The target is a type II toxin-antitoxin system RelE/ParE family toxin from Sphingomonadales, possibly one domain of a longer protein, and the binder is a 65-residue minibinder.

Target sequence: MTKFRLTPEVDSDLEDIADYIIRDNPERALSFVDEVVAKFRVIGERPESFPLVEGLPWPLRSALHGNYRILFEIIDDLPHILRVIHGARDIDSLF

Starting binder sequence: MSKEYYTEQDINKMALRRLIKFMFPGSFSEEEIEEIWERVKDEGGAREAMREFLELYELREKAAQ

Every structure and every binding effect described here was computed, not measured at the bench.

The first variant carried Glu8→Ala + Phe22→Val, both on the binder's first helix. In the parent, Glu8 lay against the target's Phe4 and Val37 and formed a salt bridge with its Arg41, while Phe22 sat against the target's Ile22, Arg23 and Pro26. When we introduced Glu8→Ala + Phe22→Val, what we saw was far looser predicted binding. The model no longer placed either residue reliably. Alanine cannot carry the charge that met Arg41, and valine is smaller than phenylalanine, so either loss may have contributed; the pair does not separate them.

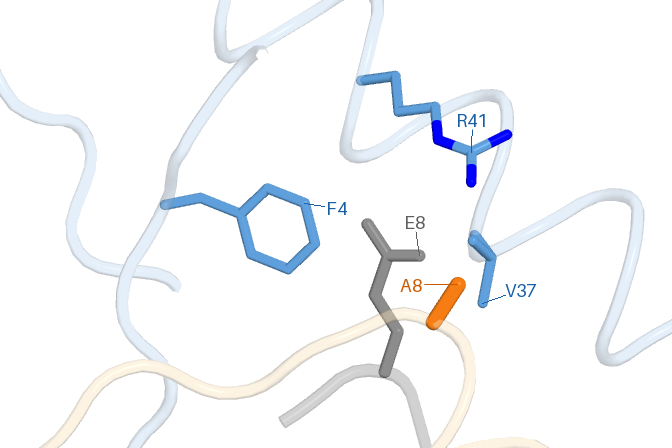
Glu8→Ala on the binder, with the old side chain in gray, the new one in orange and the target's Phe4, Val37 and Arg41 in blue. Throughout, dashed lines are the polar contacts of just the one model drawn; a bond that most other predictions lack is treated as absent in the text.

The next variant tested position 22 alone, with Phe22→Leu. The parent still had phenylalanine there, against the target's Ile22, Arg23 and Pro26. For the binder carrying Phe22→Leu, association with the target was predicted to be strongly disfavored relative to the parent. No dependable position emerged for the new leucine. Leucine is greasy but lacks an aromatic ring, which suggests that hydrophobicity alone was not enough here.

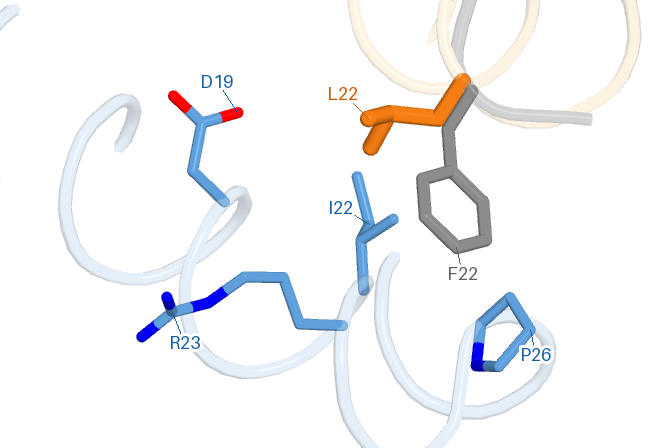
Phe22→Leu, laid onto the earlier design's pose, near the target's Asp19, Ile22, Arg23 and Pro26.

Then came Ala15→Leu + Phe22→His, two changes on the same helix. Ala15 had touched only the target's Val33, and Phe22 had its usual three neighbors. With Ala15→Leu + Phe22→His swapped in, the binder ended up a stronger one by prediction, and both mutations were carried forward into a new parent. Leu15 now reached the target's Ala29, Leu30 and Val33, while His22 kept only Ile22. Elsewhere, binder residues Met14, Met23 and Arg47 gained contacts with the target's Asp11, Pro26 and Leu30 respectively, and Ala46 let go of Leu30. The larger hydrophobic side chain at 15 probably helped, though the two mutations were never separated.

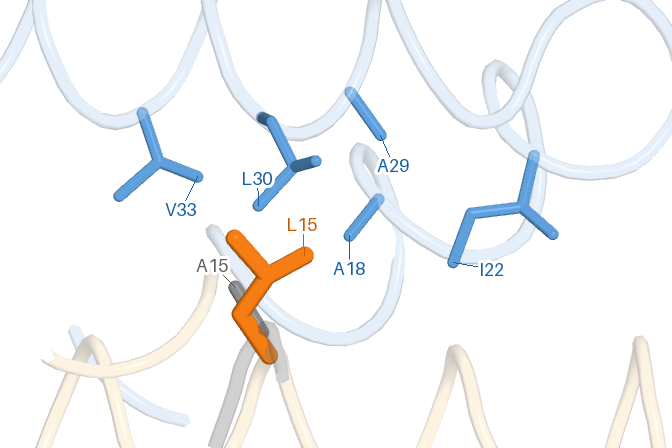
Ala15→Leu on the binder, beside the target's Ala18, Ile22, Ala29, Leu30 and Val33.

Tyr5→Phe + Tyr6→Arg changed the loop ahead of the first helix. Tyr5 rested on the target's Arg5 and His80; Tyr6 touched Pro8 and Asp11 and made a backbone-to-backbone hydrogen bond with Leu6. With Tyr5→Phe + Tyr6→Arg installed, the binder proved inferior in the prediction. Both new residues nonetheless kept those contacts, and the losses lay elsewhere: binder residues Ile11 and Met14 came away from the target's Asp11. Arginine may have disturbed the packing around that aspartate, but this variant alone could not assign the blame.

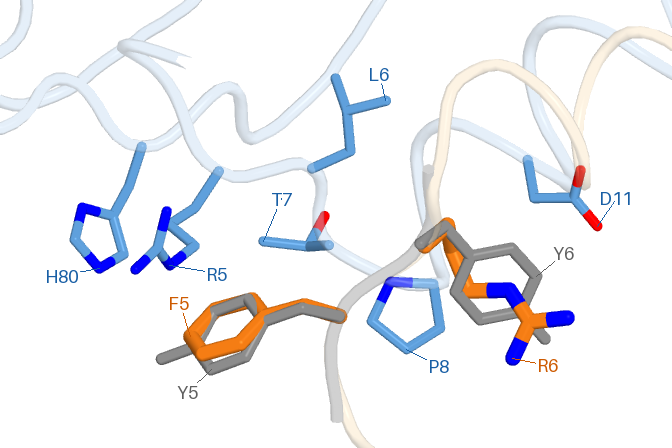
Tyr5→Phe and Tyr6→Arg on the binder, with the target's Arg5, Leu6, Thr7, Pro8, Asp11 and His80.

Tyr5→Phe was then tried by itself, removing just the hydroxyl from the ring that lay on the target's Arg5 and His80. When we introduced Tyr5→Phe, what we saw was steady predicted binding, and the parent stayed as it was. Phe5 held the same two target residues, and His22 additionally touched the target's Arg23. The hydroxyl therefore seemed dispensable, which shifts suspicion for the previous result toward Tyr6→Arg.

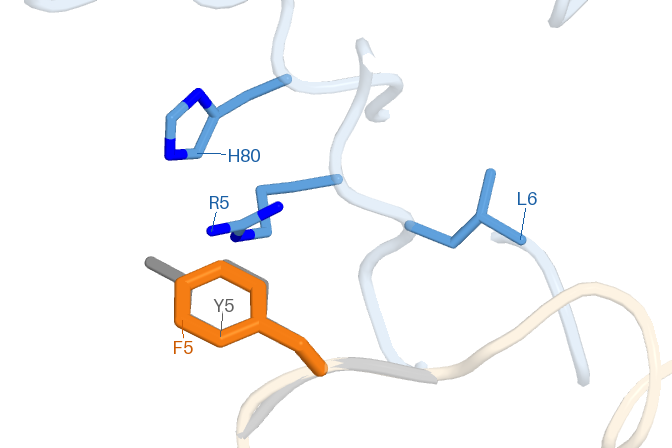
Tyr5→Phe on the binder, near the target's Arg5, Leu6 and His80.

Tyr6→His + Arg47→Tyr paired the loop with the third helix. Tyr6 had its contacts with the target's Pro8 and Asp11 and its backbone bond to Leu6; Arg47 lay on Leu30 and formed a salt bridge with Asp34. For the binder carrying Tyr6→His + Arg47→Tyr, association was predicted to be heavily disfavored relative to the parent. Neither new side chain could be placed with confidence. Tyrosine at 47 has no positive charge to offer Asp34, a likely part of the cost, but the contribution of histidine at 6 remained open.

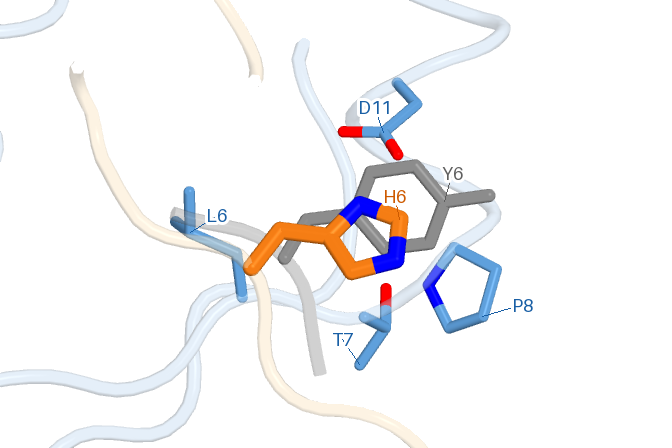
Tyr6→His on the binder, beside the target's Leu6, Thr7, Pro8 and Asp11.

Ala46→Arg put a long, charged side chain on the third helix, where the alanine had only grazed the target's Leu30. With Ala46→Arg swapped in, the binder ended up weaker by prediction. Arg46 did lie on Leu30 and form a salt bridge with the target's Asp34, and binder Arg18 gained packing against Asp19. But Arg47 lost Leu30, Leu15 lost Ala29 and Met23 lost Pro26. The new arginine apparently competed with its neighbor for ground already covered, at the expense of hydrophobic contacts.

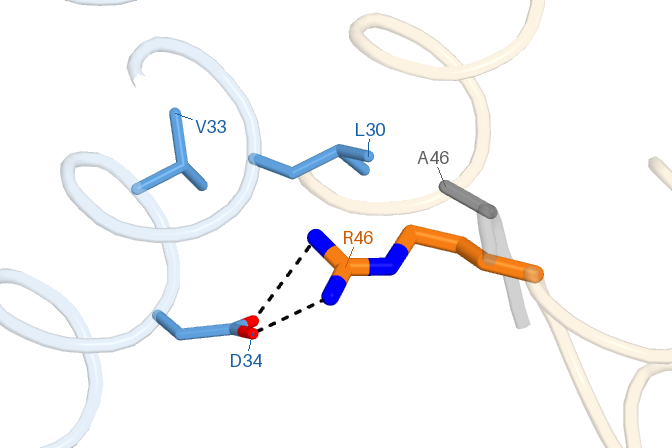
Ala46→Arg on the binder, with the target's Leu30, Val33 and Asp34.

Leu15→Lys + Arg18→Pro altered two neighboring positions on the first helix. Leu15 covered the target's Ala29, Leu30 and Val33, and Arg18 formed salt bridges with Glu15 and Asp19. With Leu15→Lys + Arg18→Pro installed, the binder proved far inferior in the prediction. Neither residue settled into a trustworthy position. Proline tends to break helices and carries no charge for those acids, while lysine brings charge to a greasy patch; the two effects cannot be told apart.

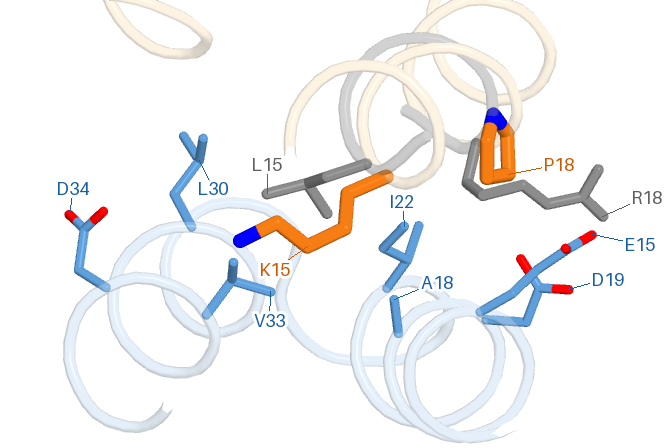
Leu15→Lys and Arg18→Pro, laid onto the earlier design's pose, around the target's Glu15, Ala18, Asp19, Ile22, Leu30, Val33 and Asp34.

Lys3→Val, near the start of the chain, replaced a lysine that made only light contact with the target's Pro8. When we introduced Lys3→Val, what we saw was much looser predicted binding. Val3 held no lasting contact with the target. Losing so slight a touch hardly accounts for so large a drop, and the contacts offer no better explanation.

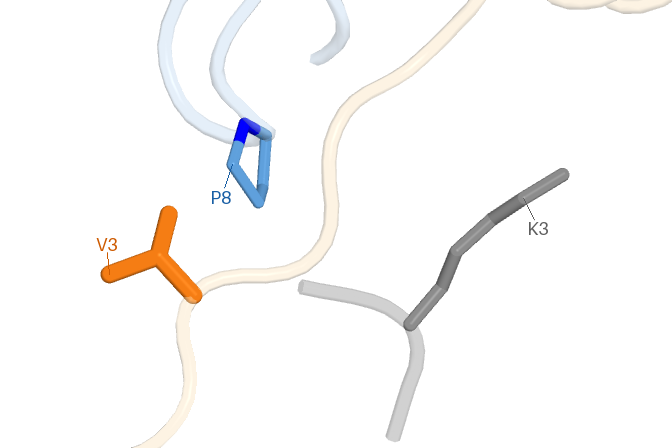
Lys3→Val, with the old binder laid onto the new pose, near the target's Pro8.

Tyr5→Ala + Leu15→His struck two sites at once: the ring on the target's Arg5 and His80, and the leucine on Ala29, Leu30 and Val33. For the binder carrying Tyr5→Ala + Leu15→His, association was predicted to be strongly disfavored relative to the parent. Neither replacement was placed reliably. Alanine removes the aromatic ring and histidine is more polar than leucine, so both may have hurt.

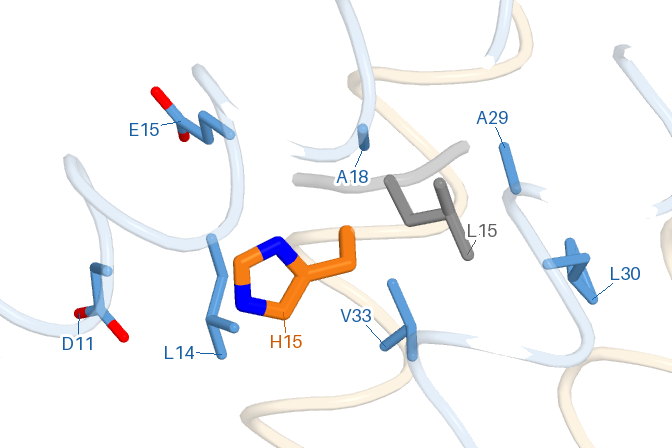
Leu15→His on the binder, amid the target's Asp11, Leu14, Glu15, Ala18, Ala29, Leu30 and Val33.

Glu4→Val + Leu15→Asp followed. Glu4, in the loop, brushed the target's Leu6, Thr7 and Pro8, and Leu15 had its same three hydrophobic partners. With Glu4→Val + Leu15→Asp swapped in, the binder ended up far weaker by prediction. Again, neither new residue had a dependable position. A negative charge among hydrophobic target residues is the likelier culprit, though valine at 4 was not tested alone.

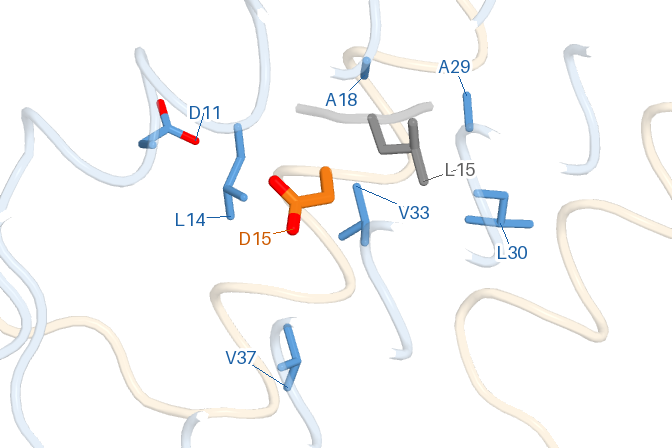
Leu15→Asp on the binder, with the target's Asp11, Leu14, Ala18, Ala29, Leu30, Val33 and Val37.

Tyr5→Phe + His22→Leu returned to two familiar positions. Tyr5 still lay on the target's Arg5 and His80, and His22 on Ile22. With Tyr5→Phe + His22→Leu installed, the binder proved far inferior in the prediction. The model lost confidence in both placements. Since Tyr5→Phe alone had been neutral, the leucine was probably responsible, perhaps because it cannot make polar contacts as histidine can.

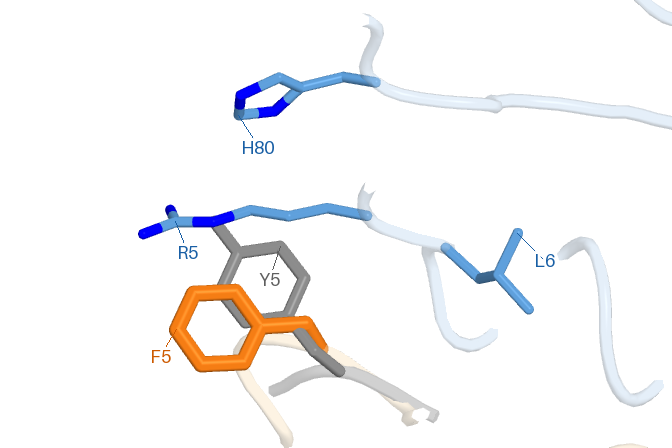
Tyr5→Phe on the binder, in the variant that also carried His22→Leu, near the target's Arg5, Leu6 and His80.

Tyr5→Met kept a sizable side chain at position 5 but gave up the ring that touched the target's Arg5 and His80. When we introduced Tyr5→Met, what we saw was far looser predicted binding. Met5 kept Arg5 but lost His80, and although binder Ile11 gained Leu6, both Ile11 and Met14 lost the target's Asp11. Next to the neutral phenylalanine, this points to aromaticity as the feature that matters here.

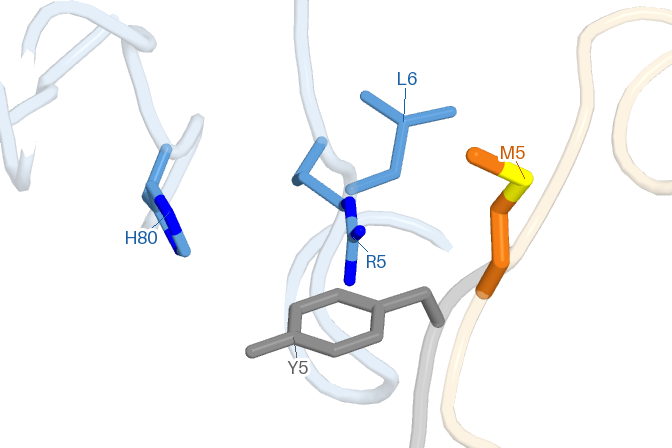
Tyr5→Met on the binder, beside the target's Arg5, Leu6 and His80.

Tyr5→Phe + Arg47→Asn combined the tolerated ring change with the loss of the arginine that lay on the target's Leu30 and paired with Asp34. For the binder carrying Tyr5→Phe + Arg47→Asn, association was predicted to be disfavored relative to the parent. Phe5 kept both its contacts, whereas Asn47 only skimmed Leu30 and Asp34. The shorter, uncharged asparagine probably explains the loss, as phenylalanine at 5 had been harmless alone.

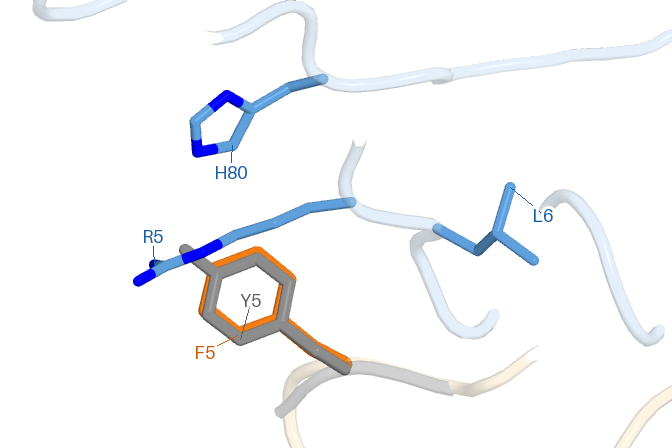
Tyr5→Phe on the binder, in the variant that also carried Arg47→Asn, with the target's Arg5, Leu6 and His80.

Asp10→Glu lengthened an acidic side chain on the first helix that came only lightly near the target's Asp11. With Asp10→Glu swapped in, the binder ended up far weaker by prediction. Glu10 had no reliable placement. The charge was unchanged and the original contact slight, so the contacts do not explain the size of the effect.

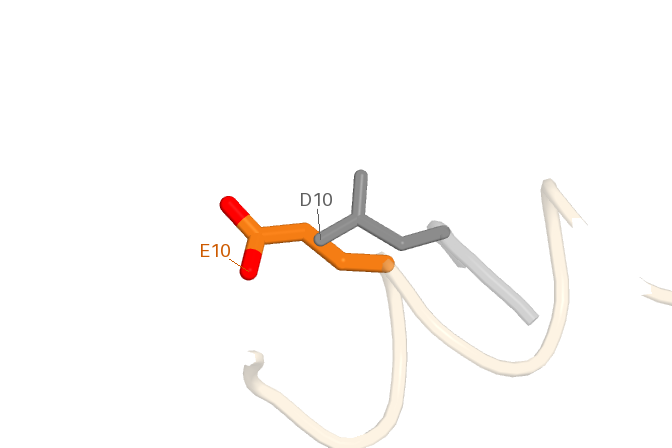
Asp10→Glu on the binder, with no target residue close enough to be drawn.

Glu4→Val + Met14→Tyr changed the lightly engaged loop glutamate, near the target's Leu6, Thr7 and Pro8, and a methionine that rested on Asp11, Leu14 and Glu15. With Glu4→Val + Met14→Tyr installed, the binder proved far inferior in the prediction. Neither residue was confidently positioned. Tyrosine's bulky ring may not have fitted where the flexible methionine had, but valine at 4 could equally have contributed.

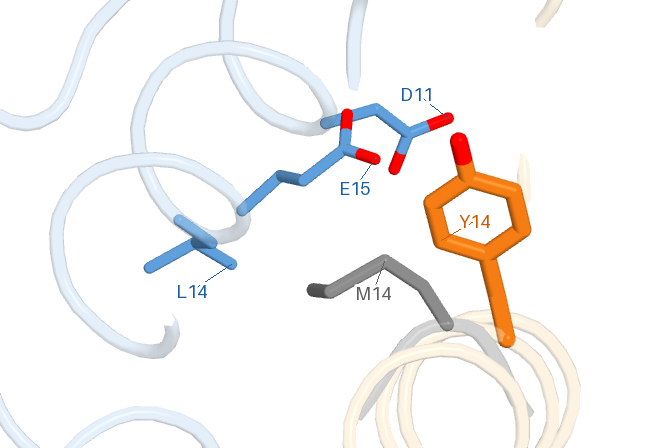
Met14→Tyr on the binder, near the target's Asp11, Leu14 and Glu15.

Asn12→Phe changed a first-helix residue that had no steady contact with the target. When we introduced Asn12→Phe, what we saw was tighter predicted binding, and the mutation was carried forward into a new parent. Phe12 lay against the target's Val33, Asp34 and Val37, while binder Leu19 lost Leu30. A large hydrophobic ring probably made use of the two valines, which the asparagine had left uncovered.

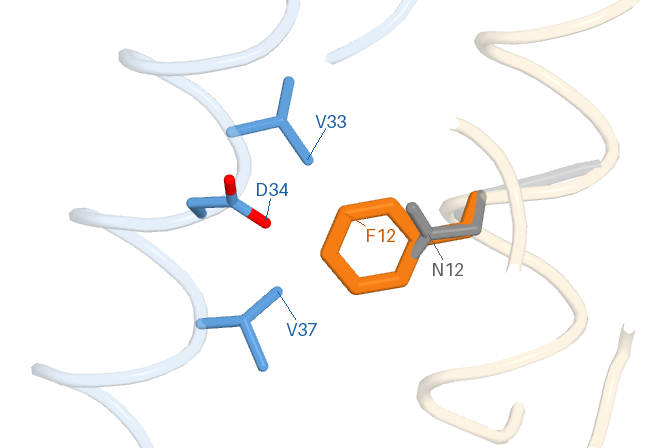
Asn12→Phe on the binder, with the target's Val33, Asp34 and Val37.

Tyr5→Leu + Leu19→Ile was built on that parent. Tyr5 touched the target's Arg5 and His80, and Leu19 touched Ile22 and Pro26. For the binder carrying Tyr5→Leu + Leu19→Ile, association was predicted to be strongly disfavored relative to the parent. Leu5 only skimmed Arg5, and Ile19 kept Ile22 but not Pro26. Tyr6 lost its backbone bond to Leu6, and Ile11 and Met14 lost the target's Asp11. Loss of the ring at 5 fits the methionine result, though the isoleucine may share the blame.

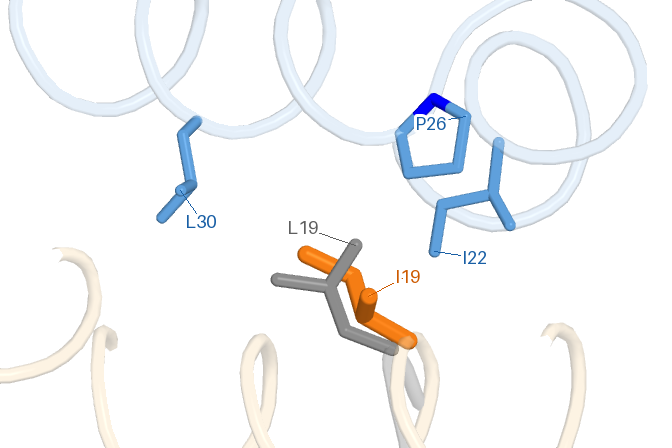
Leu19→Ile on the binder, beside the target's Ile22, Pro26 and Leu30.

Tyr5→Phe was tested once more, now alongside Phe12, with the tyrosine still on the target's Arg5 and His80. With Tyr5→Phe swapped in, the binder ended up binding just like the parent, by prediction, and the tyrosine was retained. Phe5 kept both contacts, again suggesting that the ring matters more than the hydroxyl.

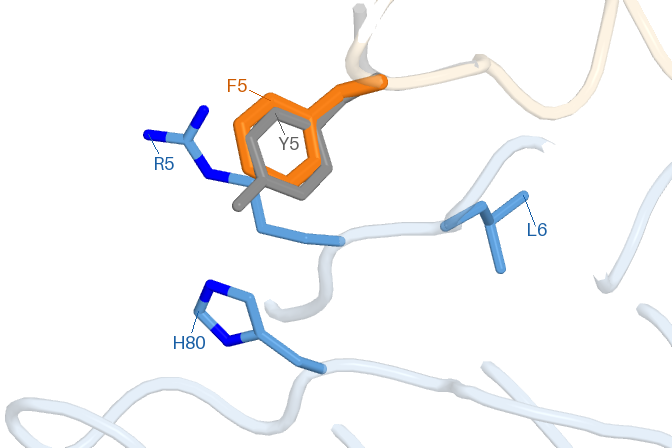
Tyr5→Phe on the binder carrying Phe12, near the target's Arg5, Leu6 and His80.

The best design overall was therefore the parent with Ala15→Leu, Phe22→His and Asn12→Phe, predicted to bind far better than the starting binder.

Final binder sequence: MSKEYYTEQDIFKMLLRRLIKHMFPGSFSEEEIEEIWERVKDEGGAREAMREFLELYELREKAAQ

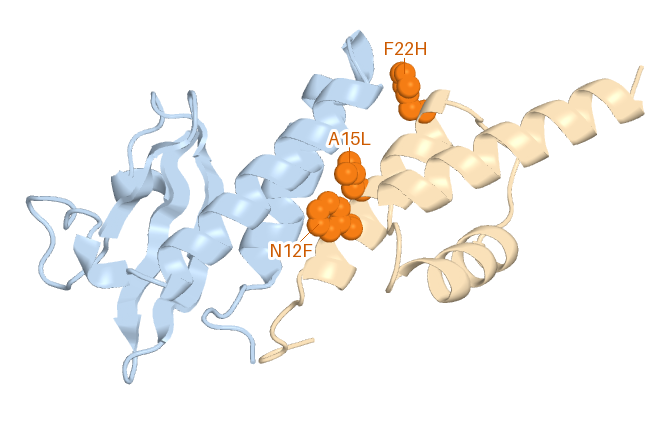
The whole final complex, with the target in pale blue, the binder in pale orange and the side chains that differ from the start as orange spheres.

The predictions favor a binder whose first helix sets hydrophobic side chains against the target's own: leucine at 15 over Ala29, Leu30 and Val33, and phenylalanine at 12 over Val33 and Val37. Polar or charged replacements at 15 all did badly, though always with a second mutation present. Position 5 wants an aromatic ring, with tyrosine and phenylalanine interchangeable, for Arg5 and His80. Tyrosine at 6 is best kept, since neither variant that changed it held up.

The target's acidic residues call for well-placed positive charge: Arg47 for Asp34, and probably Arg18 for Glu15 and Asp19, although Arg18 was changed only alongside Leu15. More arginine is not automatically better, as position 46 showed. Position 22 is no place for leucine; histidine serves there in the final design, where its side chain hydrogen-bonds to the backbone of the target's Ile22, but its benefit was never isolated from that of Leu15. Glu8, Met14 and Leu19 make plausible contacts worth keeping, on evidence that is only combined. Lys3 and Asp10 are also best left alone, for reasons the contacts do not reveal.